# Variants of a nanobody against tRNA-specific adenosine deaminase

The target is tRNA-specific adenosine deaminase from Fibrobacterota.

Target sequence: MKDEEMNKAKQPKAATSNLKASETSDLTAHTLEDERFMRMALREAEKAFDEKEIPIGCVIVKDGVVIGKGHNQIEMLKDATAHAEILSIGTAASSLENWRLDGCTLYVTLEPCPMCAGAILNSRISRVVYGSPDTRFGGCGTTIDVISNNALKREVEVVGGLLADECLGLLKAFFQKMRLEKGDSGNKGIS

Starting nanobody, numbered sequentially along the chain: ELQLVESGGGLVQAGGSLTVSCAASGFTFSNVAMHWSRQAPGKERELVATILYSGRTIYADTVKGRFTISRDNAKNTLYLQMNSLKPEDTAMYYCARDRSDLYGEFYWGQGTQVTVSG

Backbone model:
């Protein structure tokens, strides 16, 4: 996925930073609540940043209430699958005393990878809202689409690009900080 | 159209102070992480400071305690206050923002020269 300023033809149809401009109408009431919960996911991502983990955060909401949250903990748990989404699904299921997360919305600061997209399907989550698309490993439409036309015949609404600039900025700042601590510097992005 | 225009560079004596600024246009400034980078002659460009949408700041160890990054969202302007300047701070200073792609490079300005004489 190329930069939006030069390559608009390849951009996903995402609700970007303009969501704030429309936050006062009834039609954007869902968007205002979505923004609130994505900012909570960003706060989880900030915790990961402070723990020297890739700053990805996630919250899971049912009926307007956060029932699960988590952030990336791959290094801390020494577990390649310890993604924000996986940990949040676990805590949400514990909170409901039920593995079925019907009617829940999952908010995550980076597009779920194929593993996490599969976990979303297995848990019966009804709606996924993500921040920054992942042009290397995004599993919700950017590199592969695990959600649409899935073998389990589940209906999952996917909204991408919410607060994408904020989510992107935190991720890129983390990778730049890690490169600086290794003695690397320059104009290269994360890759 | 996206533009980043740096200004305020110049010649300053070691131990002195200087503020450089960057006027930004063509995007929603308040939502985007902004950076200062620098490139000394014969060296690779290096990140100097970053300020996030939240106001969180990150500094290279070589400037921590001496440099302060700040932003004025009402004026779409990024600042770098440089104190206790050293000859090794001599470089072209670039304003930068992230590209919309997580793995992409930055958008850069044309730079402003800071020269610190000993």
């Amino acid at each position: 996925m190329k930069d939006e300023e030069m390559n608009k033809a390849k951009q996903p149809k995402a609700a970007t930073s303009n969501l704030k401009a429309s936050e006062t109408s009834d039609l954007t009431a869902h968007t205002l609540e979505d923004e609130r919960f994505m900012r909570m996911a960003l706060r989880e991502a900030e915790k990961a940043f402070d723990e020297k983990e890739i700053p990805i955060g996630c919250v899971i909401v049912k009926d307007g209430v956060v029932i699960g949250k988590g952030h990336n903990q791959i290094e801390m748990l020494k577990d390649a699958t310890a993604h924000a989404e996986i940990l949040s699904i676990g805590t949400a299921a514990s909170s409901l005393e039920n593995w079925r997360l019907d009617g829940c919305t999952l908010y995550v600061t980076l597009e779920p990878c194929p593993m996490c997209a599969g976990a979303i399907l297995n848990s019966r989550i009804s709606r996924v809202v993500y921040g920054s698309p992942d042009t290397r490993f995004g599993g919700c439409g950017t590199t592969i689409d695990v959600i649409s036309n899935n073998a389990l015949k589940r209906e999952v609404e996917v909204v991408g690009g919410l607060l994408a600039d904020e989510c992107l900025g935190l991720l890129k700042a983390f990778f730049q900080k890690m490169r600086l601590e290794k003695g690397d510097s320059g104009n290269k992005g994360i890759s | 159209e996206l533009q980043l225009v740096e200004s305020g560079g110049g010649l300053v004596q070691a131990g002195g102070s200087l503020t450089v600024s960057c006027a930004a246009s063509g995007f929603t400034f308040s939502n985007v992480a902004m950076h200062w980078s620098r490139q000394a002659p014969g060296k690779e460009r290096e990140l100097v400071a970053t300020i996030l949408y939240s106001g969180r700041t990150i500094y290279a160890d070589t400037v921590k305690g001496r440099f302060t990054i700040s932003r004025d969202n009402a004026k779409n302007t990024l600042y770098l206050q440089m104190n206790s300047l050293k000859p090794e701070d001599t470089a072209m200073y670039y304003c930068a923002r992230d590209r919309s792609d997580l793995y992409g490079e930055f958008y850069w300005g044309q730079g402003t020269q800071v020269t610190v004489s000993g």

All structures and outcomes here are computed predictions, and none has been measured.

## L102Y

For the L102Y variant, we'd expect binding to be far weaker than that of the starting design, which serves as the template. In CDR3, L102 rests against the target's helical residues L168 and L171. The tyrosine candidate cannot be placed reliably, so its contacts are unknown, but a bulky ring with a polar tip plausibly fits these leucines poorly. The template keeps L102.

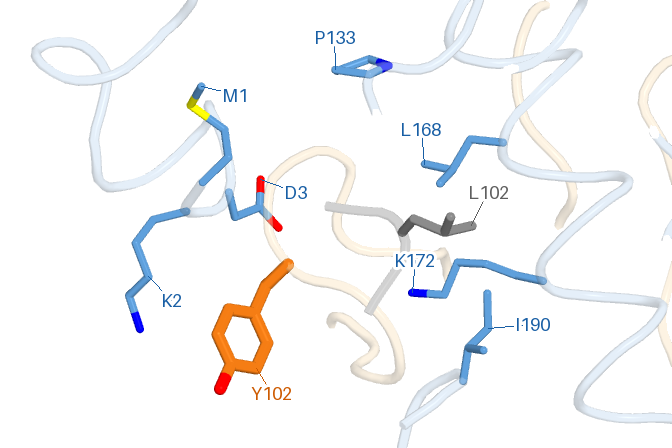
L102Y laid onto the earlier pose, with the old side chain gray, the new one orange and target residues, including P133, L168 and K172, blue. Only one of the repeated predictions is pictured each time, with dashes for its possible hydrogen bonds; a bond that most other predictions lack is treated as absent in the text.

## Y103T

If the binder is given Y103T, it is predicted to bind the target worse. Y103, also in CDR3, hydrogen-bonds to target D134 and lies against the loop residues D134, T135, R136 and S191. No dependable pose emerges with threonine, which has a hydroxyl but is probably too short to cover the same surface. The edit is dropped.

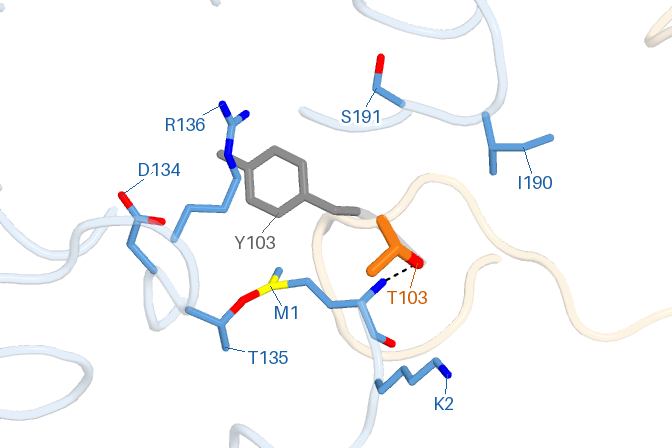
Y103T beside target D134, T135, R136 and S191.

## N31T

Binding is modelled for N31T, and the edit helps. In CDR1, N31 touches target E166. Threonine keeps that contact and also meets the neighbouring D165, forming a hydrogen bond to it. The pose shifts, and binder A33 loses contact with target G169. A compact hydrogen-bond donor seems to suit this acidic stretch of helix well enough to offset the loss. This candidate becomes the template.

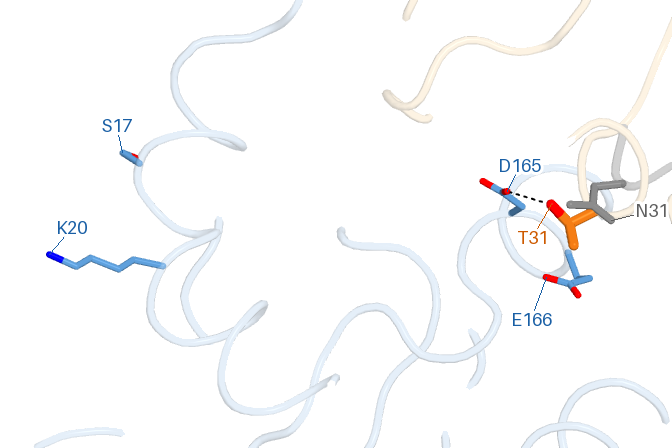
N31T beside target D165 and E166.

## G104Y

For the G104Y variant, predicted affinity falls far below the template's. G104 in CDR3 uses its backbone to hydrogen-bond to target K172, and the tyrosine candidate has no trustworthy placement. Glycine takes little room and allows backbone angles that other residues resist, so a large ring may crowd the site or reshape the loop. Glycine stays.

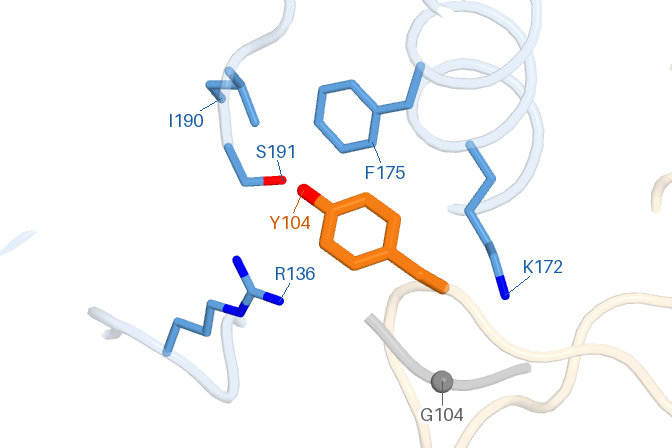
G104Y laid onto the earlier pose, near target R136, K172 and F175.

## L102F

Once L102F is made, the binder is expected to grip the target much more loosely than the template does. Leucine sits against target L168 and L171, whereas phenylalanine leaves the binding arrangement uncertain. Phenylalanine lacks the hydroxyl of tyrosine yet also fares badly, which suggests that the trouble lies in the size or flat shape of the ring. The template is unchanged.

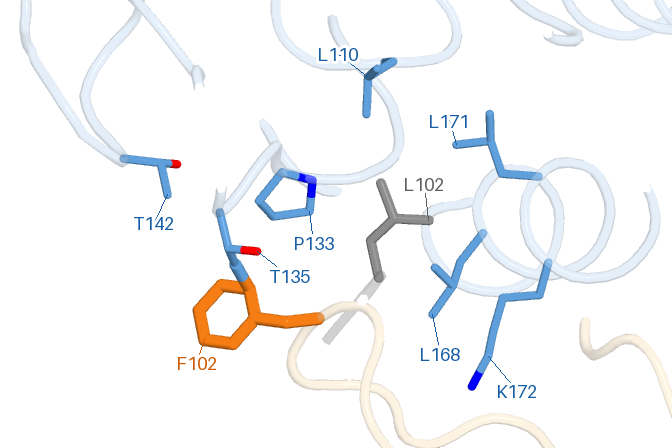
L102F among target P133, L168, L171 and K172.

## Y59A/R99N

The modelled interaction between the target and the Y59A/R99N variant benefits from the pair of edits. Position 59 in CDR2 has no lasting target contact as either tyrosine or alanine. In CDR3, R99 lies against target K10 and hydrogen-bonds to its backbone, while N99 only grazes target L168 and K172.

These local changes do not explain the gain, which may come from the accompanying shift in pose. Binder D98 now contacts target L168, and binder D61 is no longer close to the like charge of target D184. This candidate cannot apportion credit between the edits, and both enter the template.

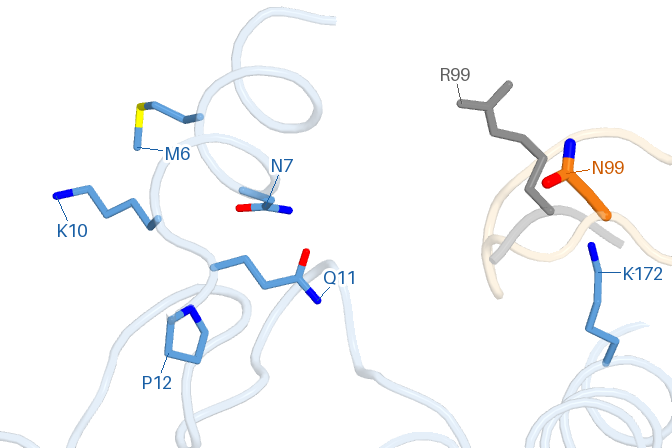
R99N with target M6, K10 and K172.

## D101L

For the D101L variant, we'd expect much weaker binding than the template's. D101 in CDR3 hydrogen-bonds to T135 in a target loop. The leucine candidate yields no reliable pose. Its side chain cannot form such a bond, so the position probably needs a polar partner for the threonine. Aspartate is retained.

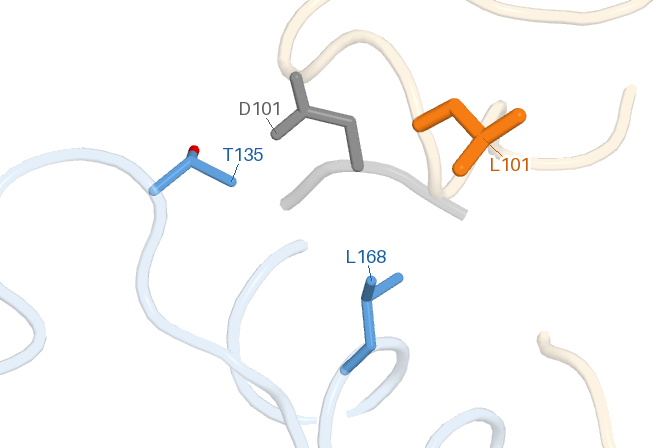
D101L laid onto the earlier pose, near target T135 and L168.

## T31E/V32K

Given T31E/V32K, the binder is predicted to bind far worse. In the template, both CDR1 residues touch target D165, and T31 also hydrogen-bonds to it and contacts target E166. Both replacements still touch D165, and K32 forms a salt bridge with it. E31, however, loses the hydrogen bond and the E166 contact, and sets its own negative charge beside D165.

Repulsion may outweigh the new bridge, or lysine may fit poorly in place of valine. The two effects are not separated, and neither edit is kept.

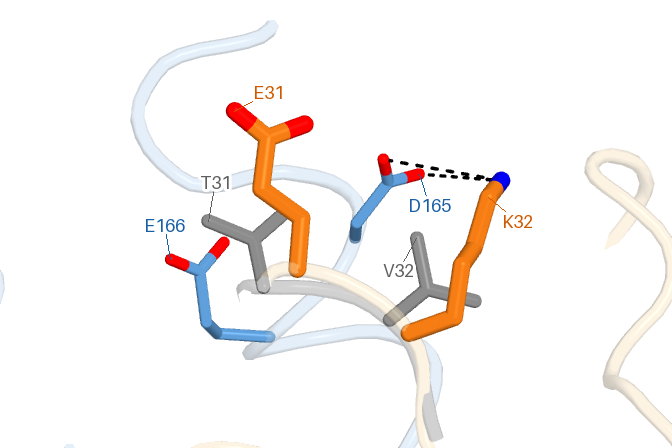
T31E/V32K facing target D165 and E166.

## R56G/D101G

Binding is computed for R56G/D101G, and the pair hurts it severely. R56 in CDR2 forms salt bridges with target E46 and D50 and leans on target F49, while binder D101 hydrogen-bonds to target T135. The glycines remove both side chains and may loosen both loops, and the candidate finds no convincing position on the target. How much each edit costs is unknown. The template keeps both charged residues.

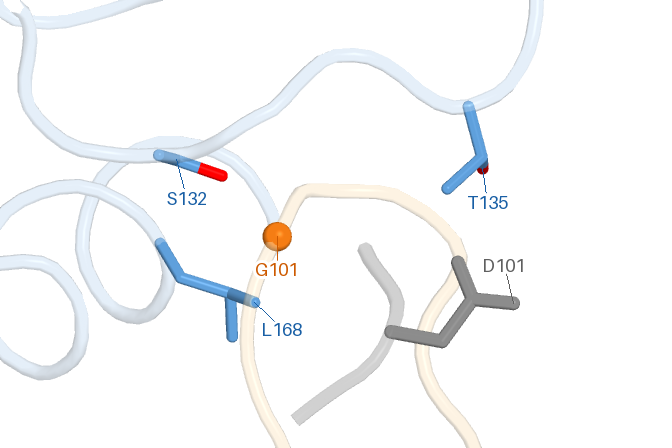
D101G laid onto the earlier pose, near target S132, T135 and L168.

## S54N

Once S54N is made, the binder is expected to hold the target more tightly than the template does. S54 in CDR2 only just reaches target E46, whereas asparagine hydrogen-bonds to it. The longer side chain probably brings a donor within range of the carboxylate. The pose also adjusts, with binder Y103 gaining packing against target D134. N54 is carried forward.

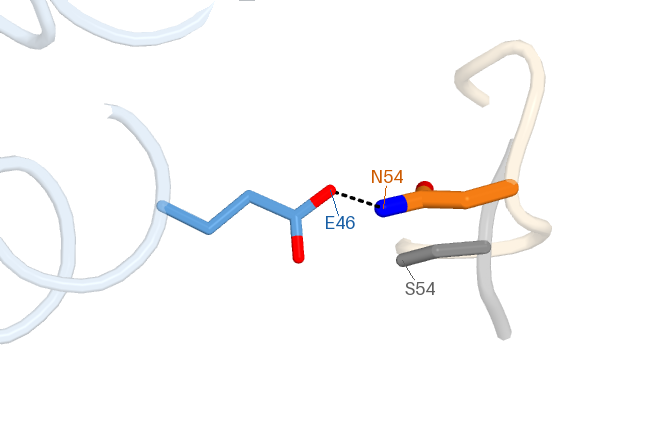
S54N next to target E46.

## S100K/Y103F

The predicted interaction between the target and the S100K/Y103F variant suffers. In CDR3, S100 merely brushes target L168, and lysine there gains a salt bridge with target D165. F103 keeps tyrosine's contact with target R136 but loses the hydrogen bond to D134 and the packing against D134 and T135. As the pose shifts, binder D98 also leaves target L168.

The missing hydroxyl is a plausible cause, although the lysine may share responsibility. Both edits are set aside.

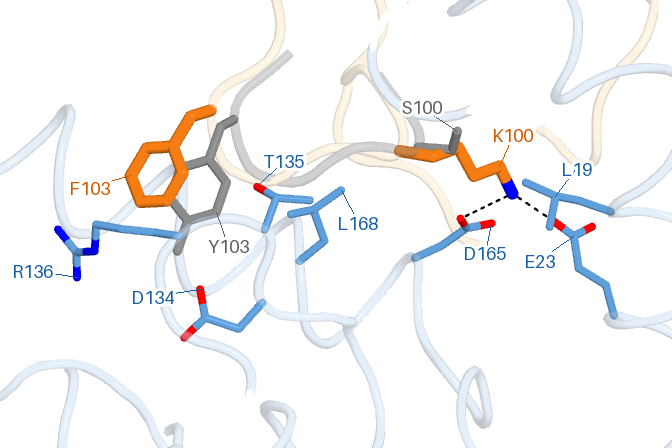
S100K/Y103F, with the old binder laid onto the new pose, near target D134, T135, R136 and D165.

## L102Y on the updated template

For L102Y in this later background, we'd expect binding to be far weaker than the template's. Here L102 contacts target L168 and L171, and its backbone hydrogen-bonds to target K172. The tyrosine can be placed this time. It touches those residues and target F175, but the backbone bond is gone.

The pose shifts, and binder D98 gains a salt bridge with target K172 while losing L168. Along the target loop, binder D101 stops packing against T135, and binder Y103 loses its hydrogen bond to D134. The ring appears to widen its own contact at the expense of its neighbours, and leucine remains.

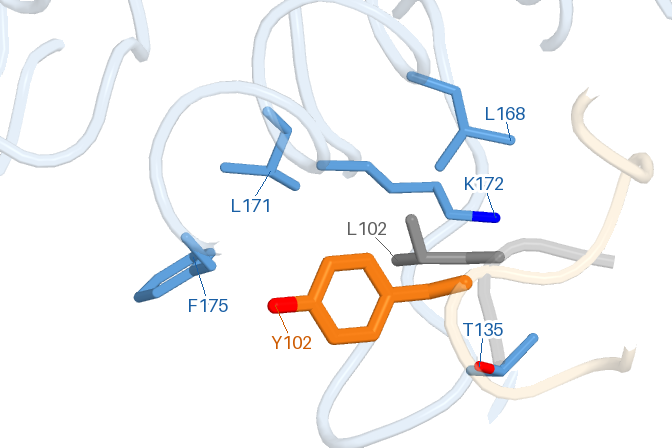
L102Y, with the old binder laid onto the new pose, among target L168, L171, K172 and F175.

## A59I/Y103Q

If the binder is given A59I/Y103Q, the prediction is that it binds less well. A59 makes glancing contact with target L180, and isoleucine finds no consistent partner. Q103 retains target R136 but gives up D134 and T135, including the hydrogen bond. The pose moves, and binder D98 parts from target L168.

A flexible amide seems a poor substitute for a hydroxyl held on a rigid ring, though a cost from isoleucine cannot be excluded. Neither edit is adopted.

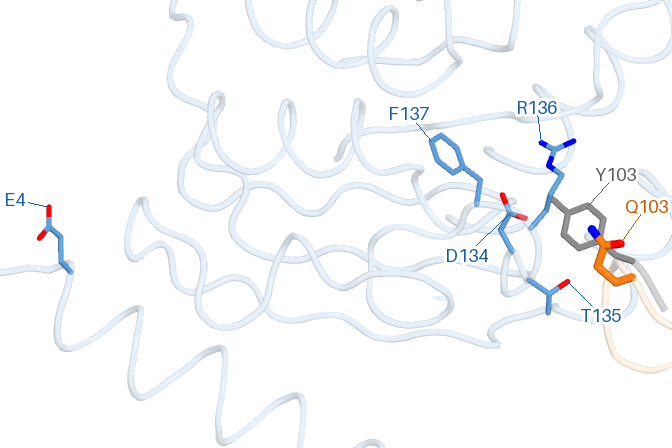
Y103Q beside target D134, T135, R136 and F137.

## L52I

Binding is modelled for L52I, which improves it. L52 in CDR2 touches L170 and A173 on a target helix. After a shift in pose, isoleucine touches only L170. The contacts do not account for the improvement, though branching nearer the backbone may fit the surface better or steady the loop. I52 joins the template.

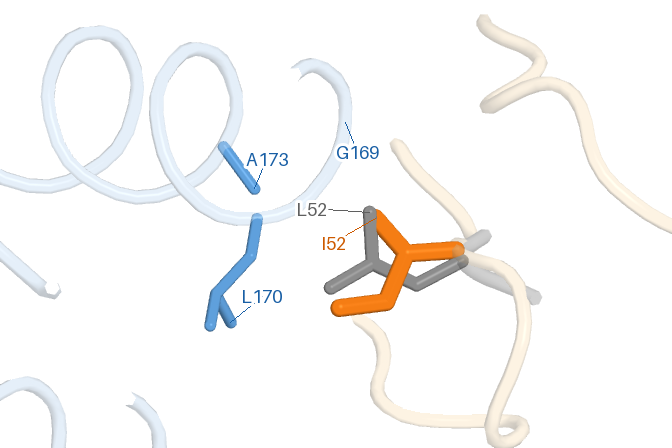
L52I near target G169, L170 and A173.

## N99R

For the N99R variant, predicted affinity falls relative to the template. N99 skims target L168 and K172, and arginine adds only a faint contact with target M6. The pose shifts, and binder D98 loses its packing against target L168.

This candidate restores arginine on its own, so it shows that asparagine is favored here in this background. The advantage may be indirect, with the smaller residue letting its neighbour D98 settle against the helix. The template keeps N99.

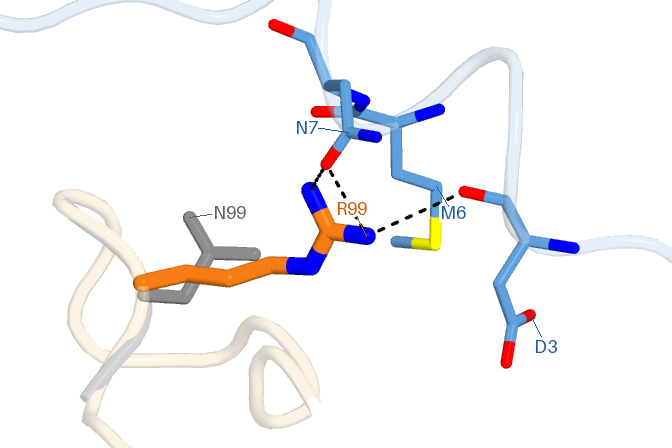
N99R, with the old binder laid onto the new pose, near target D3, M6 and N7.

## N31T/L52I/S54N/Y59A/R99N

The best design of the series carries N31T/L52I/S54N/Y59A/R99N. It is predicted to bind far better than the starting nanobody, and its interface is modelled with confidence.

Final sequence: ELQLVESGGGLVQAGGSLTVSCAASGFTFSTVAMHWSRQAPGKERELVATIIYNGRTIAADTVKGRFTISRDNAKNTLYLQMNSLKPEDTAMYYCARDNSDLYGEFYWGQGTQVTVSG

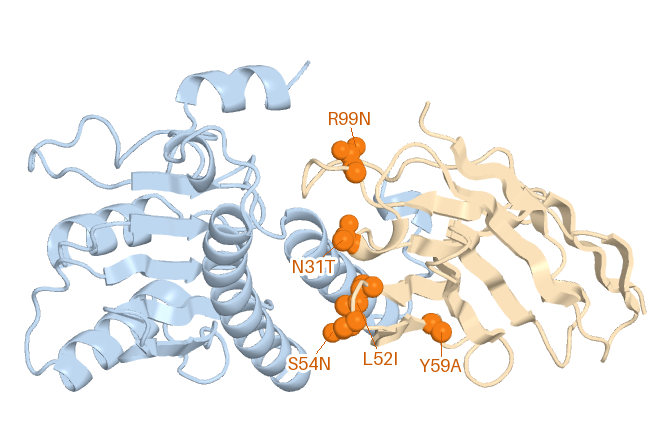
The whole final complex, with the target pale blue, the binder pale orange and the side chains that differ from the start as orange spheres.

## What this target wants from a binder

In CDR3, the predictions favor a closely fitted run of residues. Aspartate at 101 bonds to target T135, leucine at 102 meets target L168 and L171, tyrosine at 103 spans the target loop from D134 to R136, and glycine at 104 offers its backbone to target K172. Asparagine is preferred to arginine at 99, possibly because it lets binder D98 rest against target L168.

Facing the target's acidic helices, the predictions favor neutral hydrogen-bond donors of suitable reach: threonine at 31 for D165 and asparagine at 54 for E46. Arginine at 56 supplies a countercharge to target D50, although it is never varied alone. Isoleucine is preferred to leucine at 52, against target L170. Alanine at 59 is compatible with this interface, with no separate benefit established.

The predictions argue against aromatic rings at 102, bulk at 104, loss of the polar side chain at 101 and replacement of the tyrosine at 103, and probably against a negative charge at 31. They also give no reason to accept a new salt bridge or a broader contact when it comes at the cost of established hydrogen bonds and packing.